# Shaping a minibinder interface against Vairimorpha Mtq2-Trm112

The starting design is an 82-residue minibinder that lays a four-stranded sheet against its target, the methyltransferase Mtq2-Trm112 from Vairimorpha. The target sequence used here may represent only one domain.

Target sequence: MKIFVQAVFKCQRCTFNTNTILNIEEQRHVETNYNTELLKGFLENNEMKEFLKRLQPQFDFLTDDDITNPLVSKNVKTLLFEIDIVNGYLQCEGCKLIYPIRDSILDTVDCIEQ

Starting design: SEVEERVTDYLDDKYGATVEDILLFAQSSRGTRFLALVLFTIDGKEYNAVLFVEYDPETDSIEVLRQRISDSDNGEEVVLNN

The predicted pose of the binder on its target:
Amino acid sequence: MKIFVQAVFKCQRCTFNTNTILNIEEQRHVETNYNTELLKGFLENNEMKEFLKRLQPQFDFLTDDDITNPLVSKNVKTLLFEIDIVNGYLQCEGCKLIYPIRDSILDTVDCIEQ
Amino acid sequence: SEVEERVTDYLDDKYGATVEDILLFAQSSRGTRFLALVLFTIDGKEYNAVLFVEYDPETDSIEVLRQRISDSDNGEEVVLNN
Repeated sequence: MKIFVQAVFKCQRCTFNTNTILNIEEQRHVETNYNTELLKGFLENNEMKEFLKRLQPQFDFLTDDDITNPLVSKNVKTLLFEIDIVNGYLQCEGCKLIYPIRDSILDTVDCIEQ
Repeated sequence: SEVEERVTDYLDDKYGATVEDILLFAQSSRGTRFLALVLFTIDGKEYNAVLFVEYDPETDSIEVLRQRISDSDNGEEVVLNN
């Protein structure tokens, strides 16, 4: 799973809760080659800046300048697209539903209830 | 891919949009659910979209479960009328 997927993820059961906790069991670095115009409308958005602030404690290479200027930040590109979560899960903070990450795929079909 | 073509057709049919670029993220090991990150234009104006889609490989069809469209210049969410 690319961290960008978590940034845009909304819990399928909660209507108003979009916050998730990422649990990492295994990660790797990946190279990416994508059109930066795909990201322009997402990275200038206040929701993305709030997401990056929430992740800052978990990813301490992320600076305040990166959050202020995400379009030009190598660290934001690394965070969102060059870290692949191979195994782990997302957990909805509201309803506690678990979305497993296996073989780099966030599974939204075969979820785990708590 | 077929899913990219179905997303392109959906945006063209619904909004008269031209898809400029698209990136897919799998959301199931079964190949039946995807997140699509899209850059598209309508009359020269650029938009970014995130689409969550169900894909049926038997019928080669999609169902759009959720979408969010943003103005590419300011990141504000927009509602487009078809």

All structures and binding outcomes described here come from computational prediction, and none has been measured.

The middle of the interface is hydrophobic. Binder F25, on the first strand, rests against target K2, F4 and V5. Binder L37, on the second, meets target F4, L38 and F42, while V50 and F52, on the third, cover target V8.

Polar contacts surround this patch. On one side, binder Q27 pairs its backbone with that of target T108, and binder R33 hydrogen-bonds to target Q12 and T108. Elsewhere, binder R68 and D73 form salt bridges with target E47 and K40, respectively.

Each variant is made from the best design so far, called the parent, and compared with it. Changes always refer to binder residues.

## The central patch and the neighboring loop

The predicted effect of R30D/L37Y on binding is favorable. On the second strand, Y37 keeps the leucine's contacts with target F4, L38 and F42 and adds a hydrogen bond to the backbone of L38. In the loop, R30 gives up its salt bridge with target D110, and the aspartate finds no lasting partner.

Tyrosine plausibly suits this site because its ring fits among hydrophobic groups while its hydroxyl can bond to the backbone. The changes arrive together, however, so neither can take the credit alone. Both are carried forward.

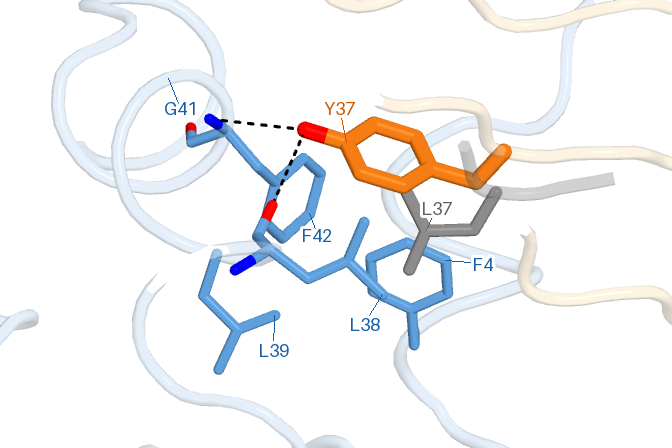
L37Y beside target F4, L38, L39 and F42, with the old side chain in gray, the new one in orange and target residues in blue. In every panel, a dashed line is a polar contact in that particular model; the text goes by what most predictions agree on, which may be fewer bonds.

With Q27V, predicted binding improves. The valine preserves this loop position's backbone hydrogen bonds and packing with target T108, and it also reaches target L106. Next door, binder S28 now pairs its backbone with target L106, and binder S29 hydrogen-bonds to target D107.

Valine branches close to the backbone and favors an extended conformation, so it may help the whole segment lie along the target loop. Q27V joins the parent.

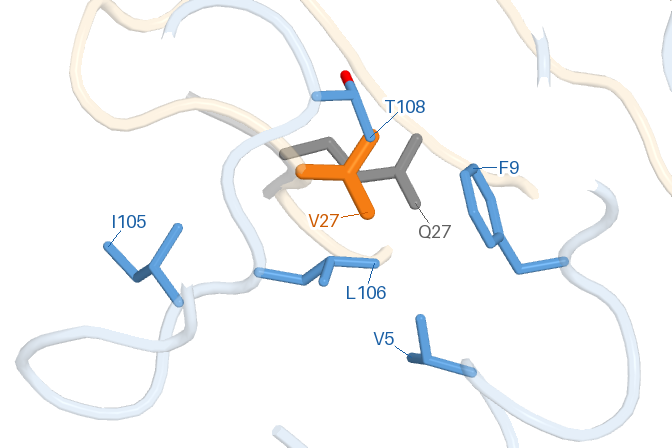
Q27V with target V5, F9, I105, L106 and T108.

## The arginines and the first strand

Predicted binding to the target after R68Y is reduced. On the fourth strand, R68 forms a salt bridge with target E47, whereas the tyrosine leans against target K10. The backbone bond between binder S28 and target L106 also disappears. Contact with a flexible lysine appears to be a poor exchange for a complementary charge, and the parent keeps R68.

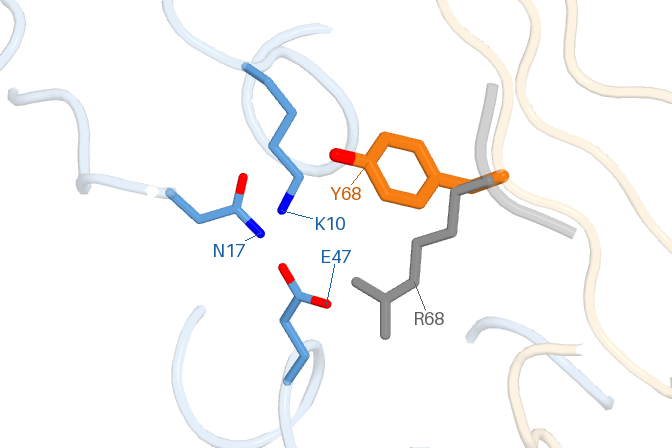
R68Y with target K10, N17 and E47.

The L23K/R33L variant is dropped, as it is predicted to bind the target far worse. In the parent, L23 on the first strand lies against target Y34. R33, on the second, hydrogen-bonds to target Q12 and the T108 backbone and rests on target V109. The variant cannot be placed reliably on the target, so its new contacts are unknown.

Two costs are plausible: lysine brings a charge to a hydrophobic site, and leucine cannot supply the arginine's side-chain hydrogen bonds. This variant alone does not separate them.

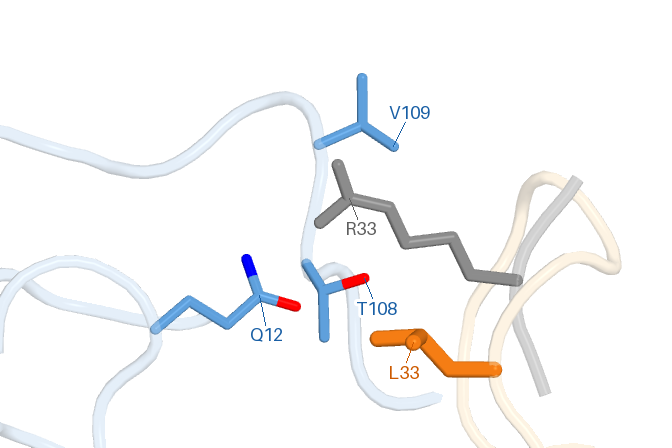
R33L with target Q12, T108 and V109.

Computed against the parent, R33I/R66H comes out flat for binding. I33 loses the arginine's hydrogen bonds and only grazes target T108 and V109. On the fourth strand, H66 sits against target F16 just as R66 does in the parent. Elsewhere, binder L35 gains contact with target V8 and binder L39 with target L38, while binder S28 loses its backbone bond to target L106.

The R33 hydrogen bonds thus seem dispensable in this setting, which casts suspicion on L23K in the previous variant without proving the case. Neither change is kept.

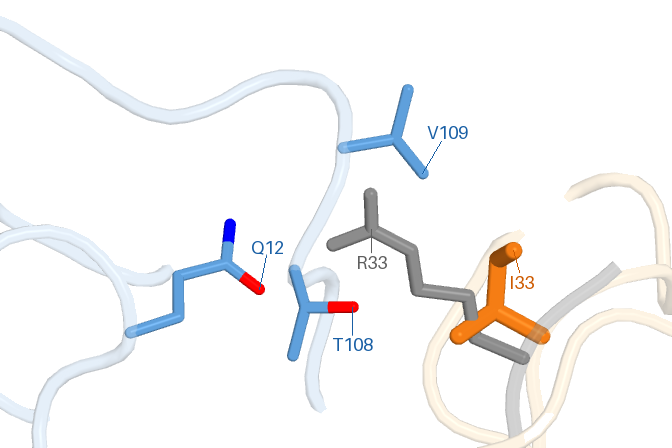
R33I with target Q12, T108 and V109.

Swapped into the parent, F25W/S72Q impairs predicted binding. W25 still meets target F4 and V5 but lacks the phenylalanine's contact with target K2. At loop position 72, serine only brushes target G41, whereas glutamine bonds to the backbone of target L38 and pairs its own backbone with G41.

Added hydrogen bonds therefore do not guarantee a better design. The larger indole may fit the first-strand site less well than a phenyl ring, though the cost cannot be assigned to either change alone. The parent stands.

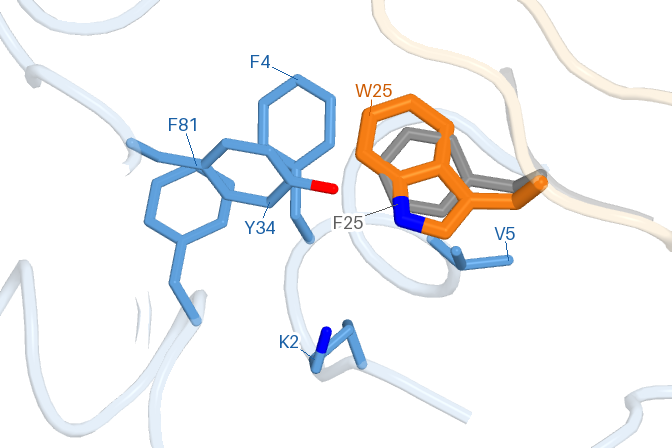
F25W with target K2, F4, V5, Y34 and F81.

The modelled effect of A26Y on binding is neutral. Alanine and tyrosine both make only glancing contact with target I105 and L106. Neighboring side chains on a strand point to opposite faces, so position 26 is probably poorly oriented to share the surface that binder F25 occupies. Alanine stays.

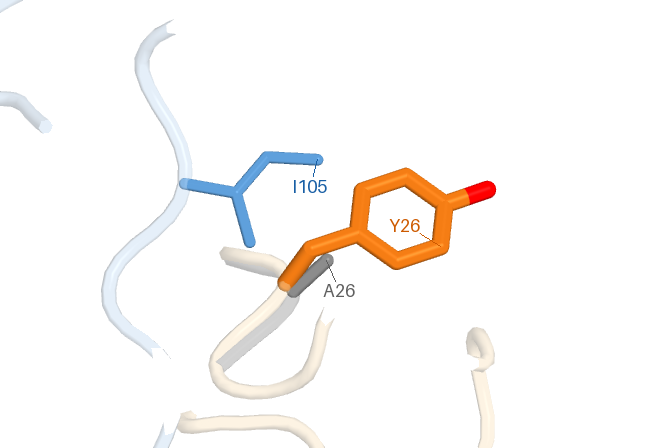
A26Y beside target I105.

With D21E/R33M, predicted binding holds steady. On the first strand, E21 keeps both the aspartate's charge and its contact with target L38. M33, like the isoleucine before it, gives up the hydrogen bonds to target Q12 and T108 and merely skims T108 and V109.

A second nonpolar replacement is thus tolerated at position 33, again as part of a pair. This strengthens the inference that lysine at position 23 is the main liability in L23K/R33L. Neither change is carried forward.

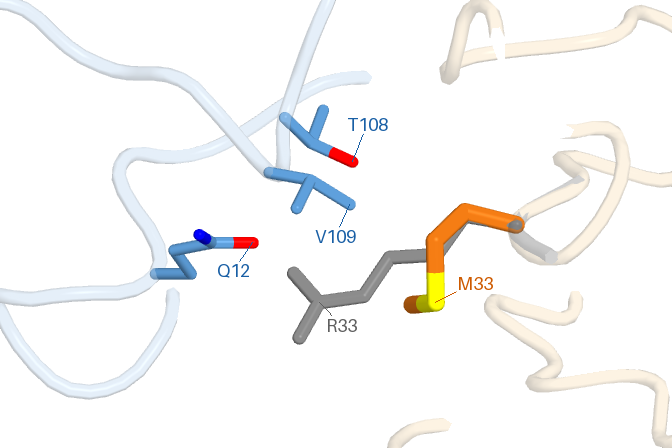
R33M with target Q12, T108 and V109.

## The fourth strand opposite target E47

Predicted binding to the target after S70R is improved. The serine makes no persistent contact, but the longer arginine reaches target E47 and forms a salt bridge. Binder R68 lies two positions away on the same face of the strand and engages the same glutamate.

The likely benefit is that a previously idle position now spans the gap, with chemistry that matches what it finds there. S70R is carried forward alongside Q27V, R30D and L37Y.

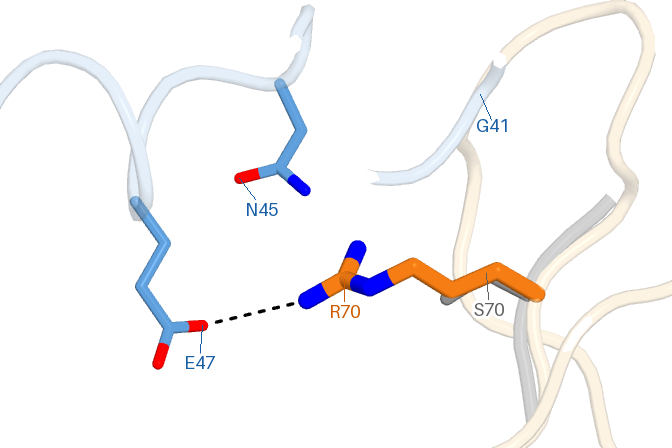
S70R with target G41, N45 and E47.

## The aromatic cluster and the acidic loop

The L23M/S29R variant brings no predicted gain and no loss. M23 keeps the leucine's contacts with target Y34 and F81 and extends to target F4. In the loop, R29 trades the serine's hydrogen bond to target D107 for packing against that residue, a salt bridge with target D103 and a bond to the backbone of target R102. The richer set of contacts does not translate into an advantage, and the parent is retained.

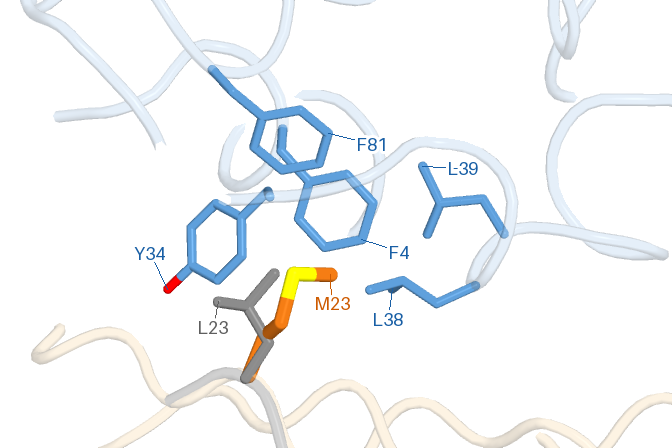
L23M with target F4, Y34, L38, L39 and F81.

Compared with the parent, L23F/F25L gives a negative computed outcome for binding. This pair exchanges the side chains of two first-strand positions. F23 gains target K2 and F4 and keeps F81, but leaves Y34. L25 holds target F4 and V5 but loses K2, and binder D21 no longer rests on target L38.

Because the composition is unchanged, the result suggests that the placement of each shape matters as well as hydrophobicity. Both variants that replace F25 fare worse, although each carries a second change.

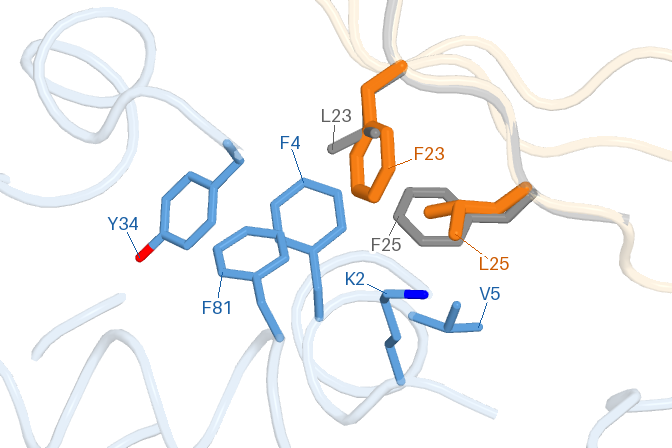
L23F/F25L with target K2, F4, V5, Y34 and F81.

Introduced into the parent alone, L23M does not alter predicted binding. Methionine again adds target F4 to the leucine's partners, Y34 and F81, and binder Y37 gains packing against target L38. Either nonpolar, nonaromatic side chain appears to serve among these rings, with methionine's extra reach perhaps offset by its greater flexibility. L23 stays.

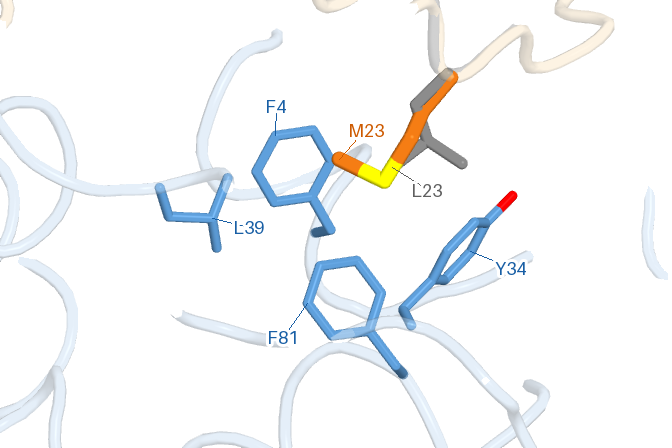
L23M with target F4, Y34, L39 and F81.

The predicted effect of S29R alone is neutral. The arginine again pairs with target D103, bonds to the backbone of target R102 and lies against target D107, replacing the serine's hydrogen bond. Binder D21 also loses contact with target L38. A salt bridge between loops may do little more than repay the cost of ordering and partly desolvating a long side chain. S29 is retained.

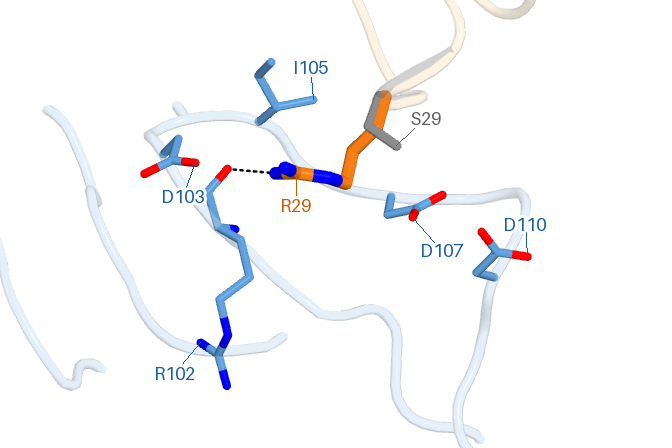
S29R with target R102, D103, I105, D107 and D110.

## The sheet edge and outer surface

With Q67I, modelled binding stays level. Position 67 lies on the fourth strand between binder R66 and R68, which both touch the target, yet neither glutamine nor isoleucine makes a stable contact. The side chain presumably points away from the interface, and the change is not kept.

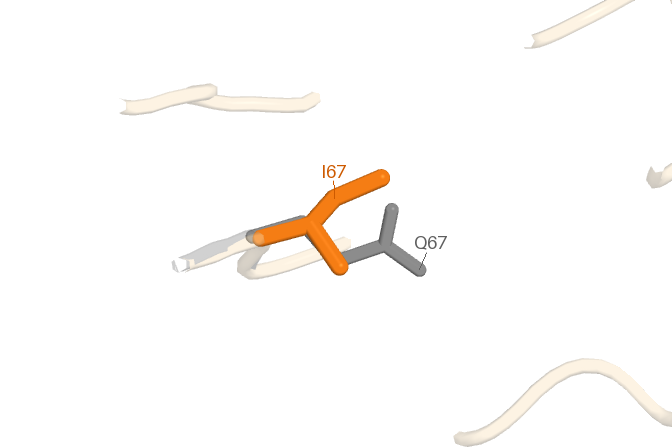
Q67I, with no target residue close enough to be drawn.

Predicted binding to the target after E2L is essentially unchanged. This position belongs to the binder's first helix, where neither glutamate nor leucine engages the target. A hydrophobic side chain has little to offer without a partner surface, so E2 remains.

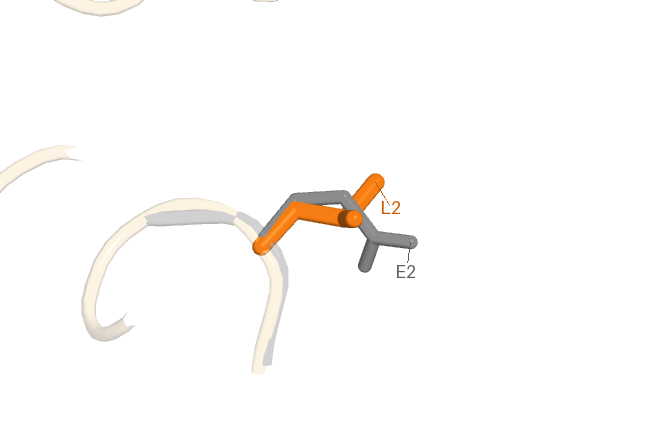
E2L, with no target residue near enough to appear.

The R70W variant shows neither gain nor loss in predicted binding. Tryptophan gives up the salt bridge with target E47 and settles against target F42. Binder N48 also gains contact with target F42 and a bond to the backbone of target K40, while binder S29 adds a backbone hydrogen bond to target D107. These gains seem to compensate for the lost charge pair, but the parent keeps R70.

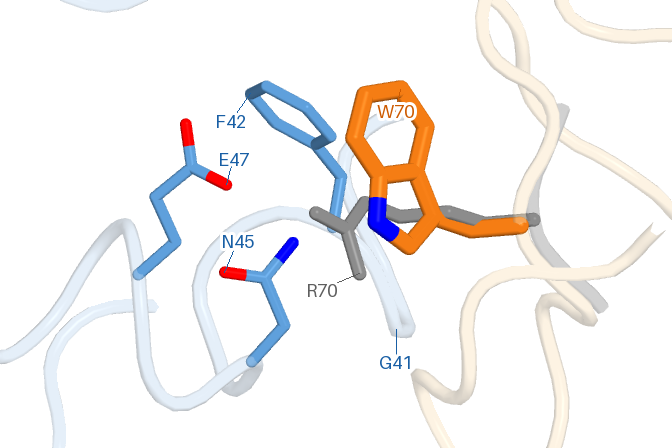
R70W with target G41, F42, N45 and E47.

Computed against the parent, R70F is flat for binding. Phenylalanine likewise exchanges the salt bridge to target E47 for contact with target F42, which binder V50 now touches too.

Since both aromatic residues match arginine, the advantage over serine probably does not require a positive charge. A side chain large enough to reach either the glutamate or the nearby ring seems sufficient. R70 again stays.

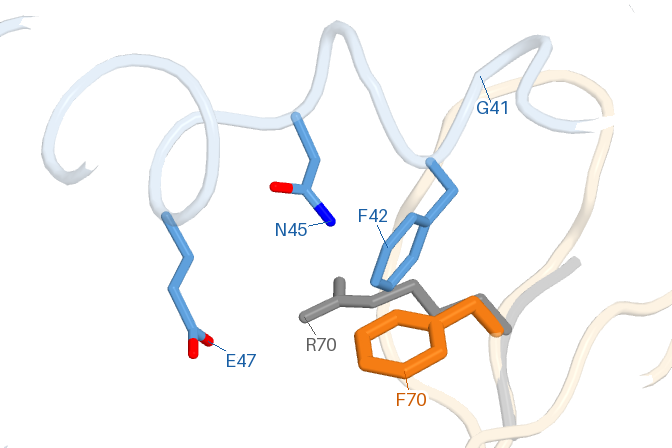
R70F with target G41, F42, N45 and E47.

Swapped into the parent, S1N/S29R does not alter predicted binding. At the binder's N terminus, neither serine nor asparagine holds on to the target. R29 once more replaces the serine's bond to target D107 with contacts to target R102, D103 and D107. The result agrees with that of S29R alone, and neither change is adopted.

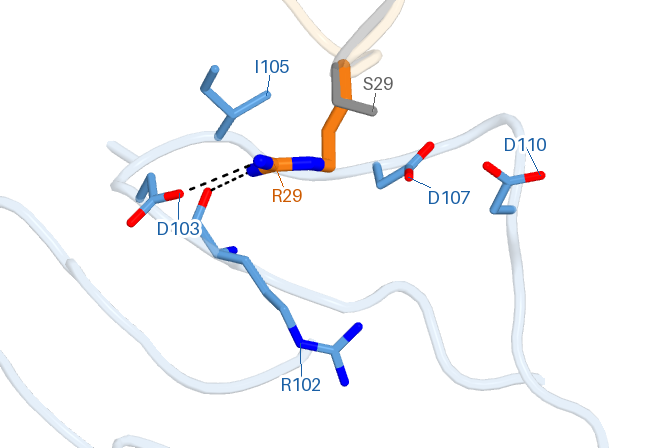
S29R beside target R102, D103, I105, D107 and D110.

## What this target wants from a binder

The best design overall is Q27V/R30D/L37Y/S70R. It is predicted to bind far better than the starting design, and its interface is modelled with confidence.

Final design: SEVEERVTDYLDDKYGATVEDILLFAVSSDGTRFLAYVLFTIDGKEYNAVLFVEYDPETDSIEVLRQRIRDSDNGEEVVLNN

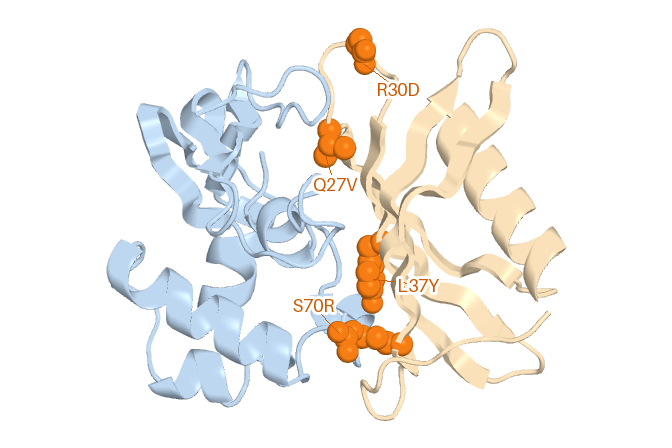
The whole final complex, with the target in pale blue, the binder in pale orange and the side chains that differ from the start as orange spheres.

The predictions favor a hydrophobic sheet face fitted to the target's aromatic residues. Binder position 23 takes leucine or methionine against target Y34 and F81, and position 25 is best left as phenylalanine against target K2, F4 and V5. Tyrosine at 37, adopted together with R30D, combines packing against target F4, L39 and F42 with a bond to the target backbone. Binder L35, V50 and F52 extend this face, although no variant tests them.

At the margins, the predictions favor valine at 27, in a loop whose backbone pairs with target L106 and T108. They also favor arginine at 68 opposite target E47, and a large side chain at 70, either arginine for target E47 or an aromatic ring for target F42. Position 29 accepts serine or arginine, and position 33 tolerates isoleucine or methionine in the pairs tried.

The models argue against trading R68 for tyrosine and, less certainly because the changes are paired, against placing lysine at 23 or replacing F25. The changes tried at positions 1, 2, 26 and 67, which have little or no contact with the target, offer no predicted benefit.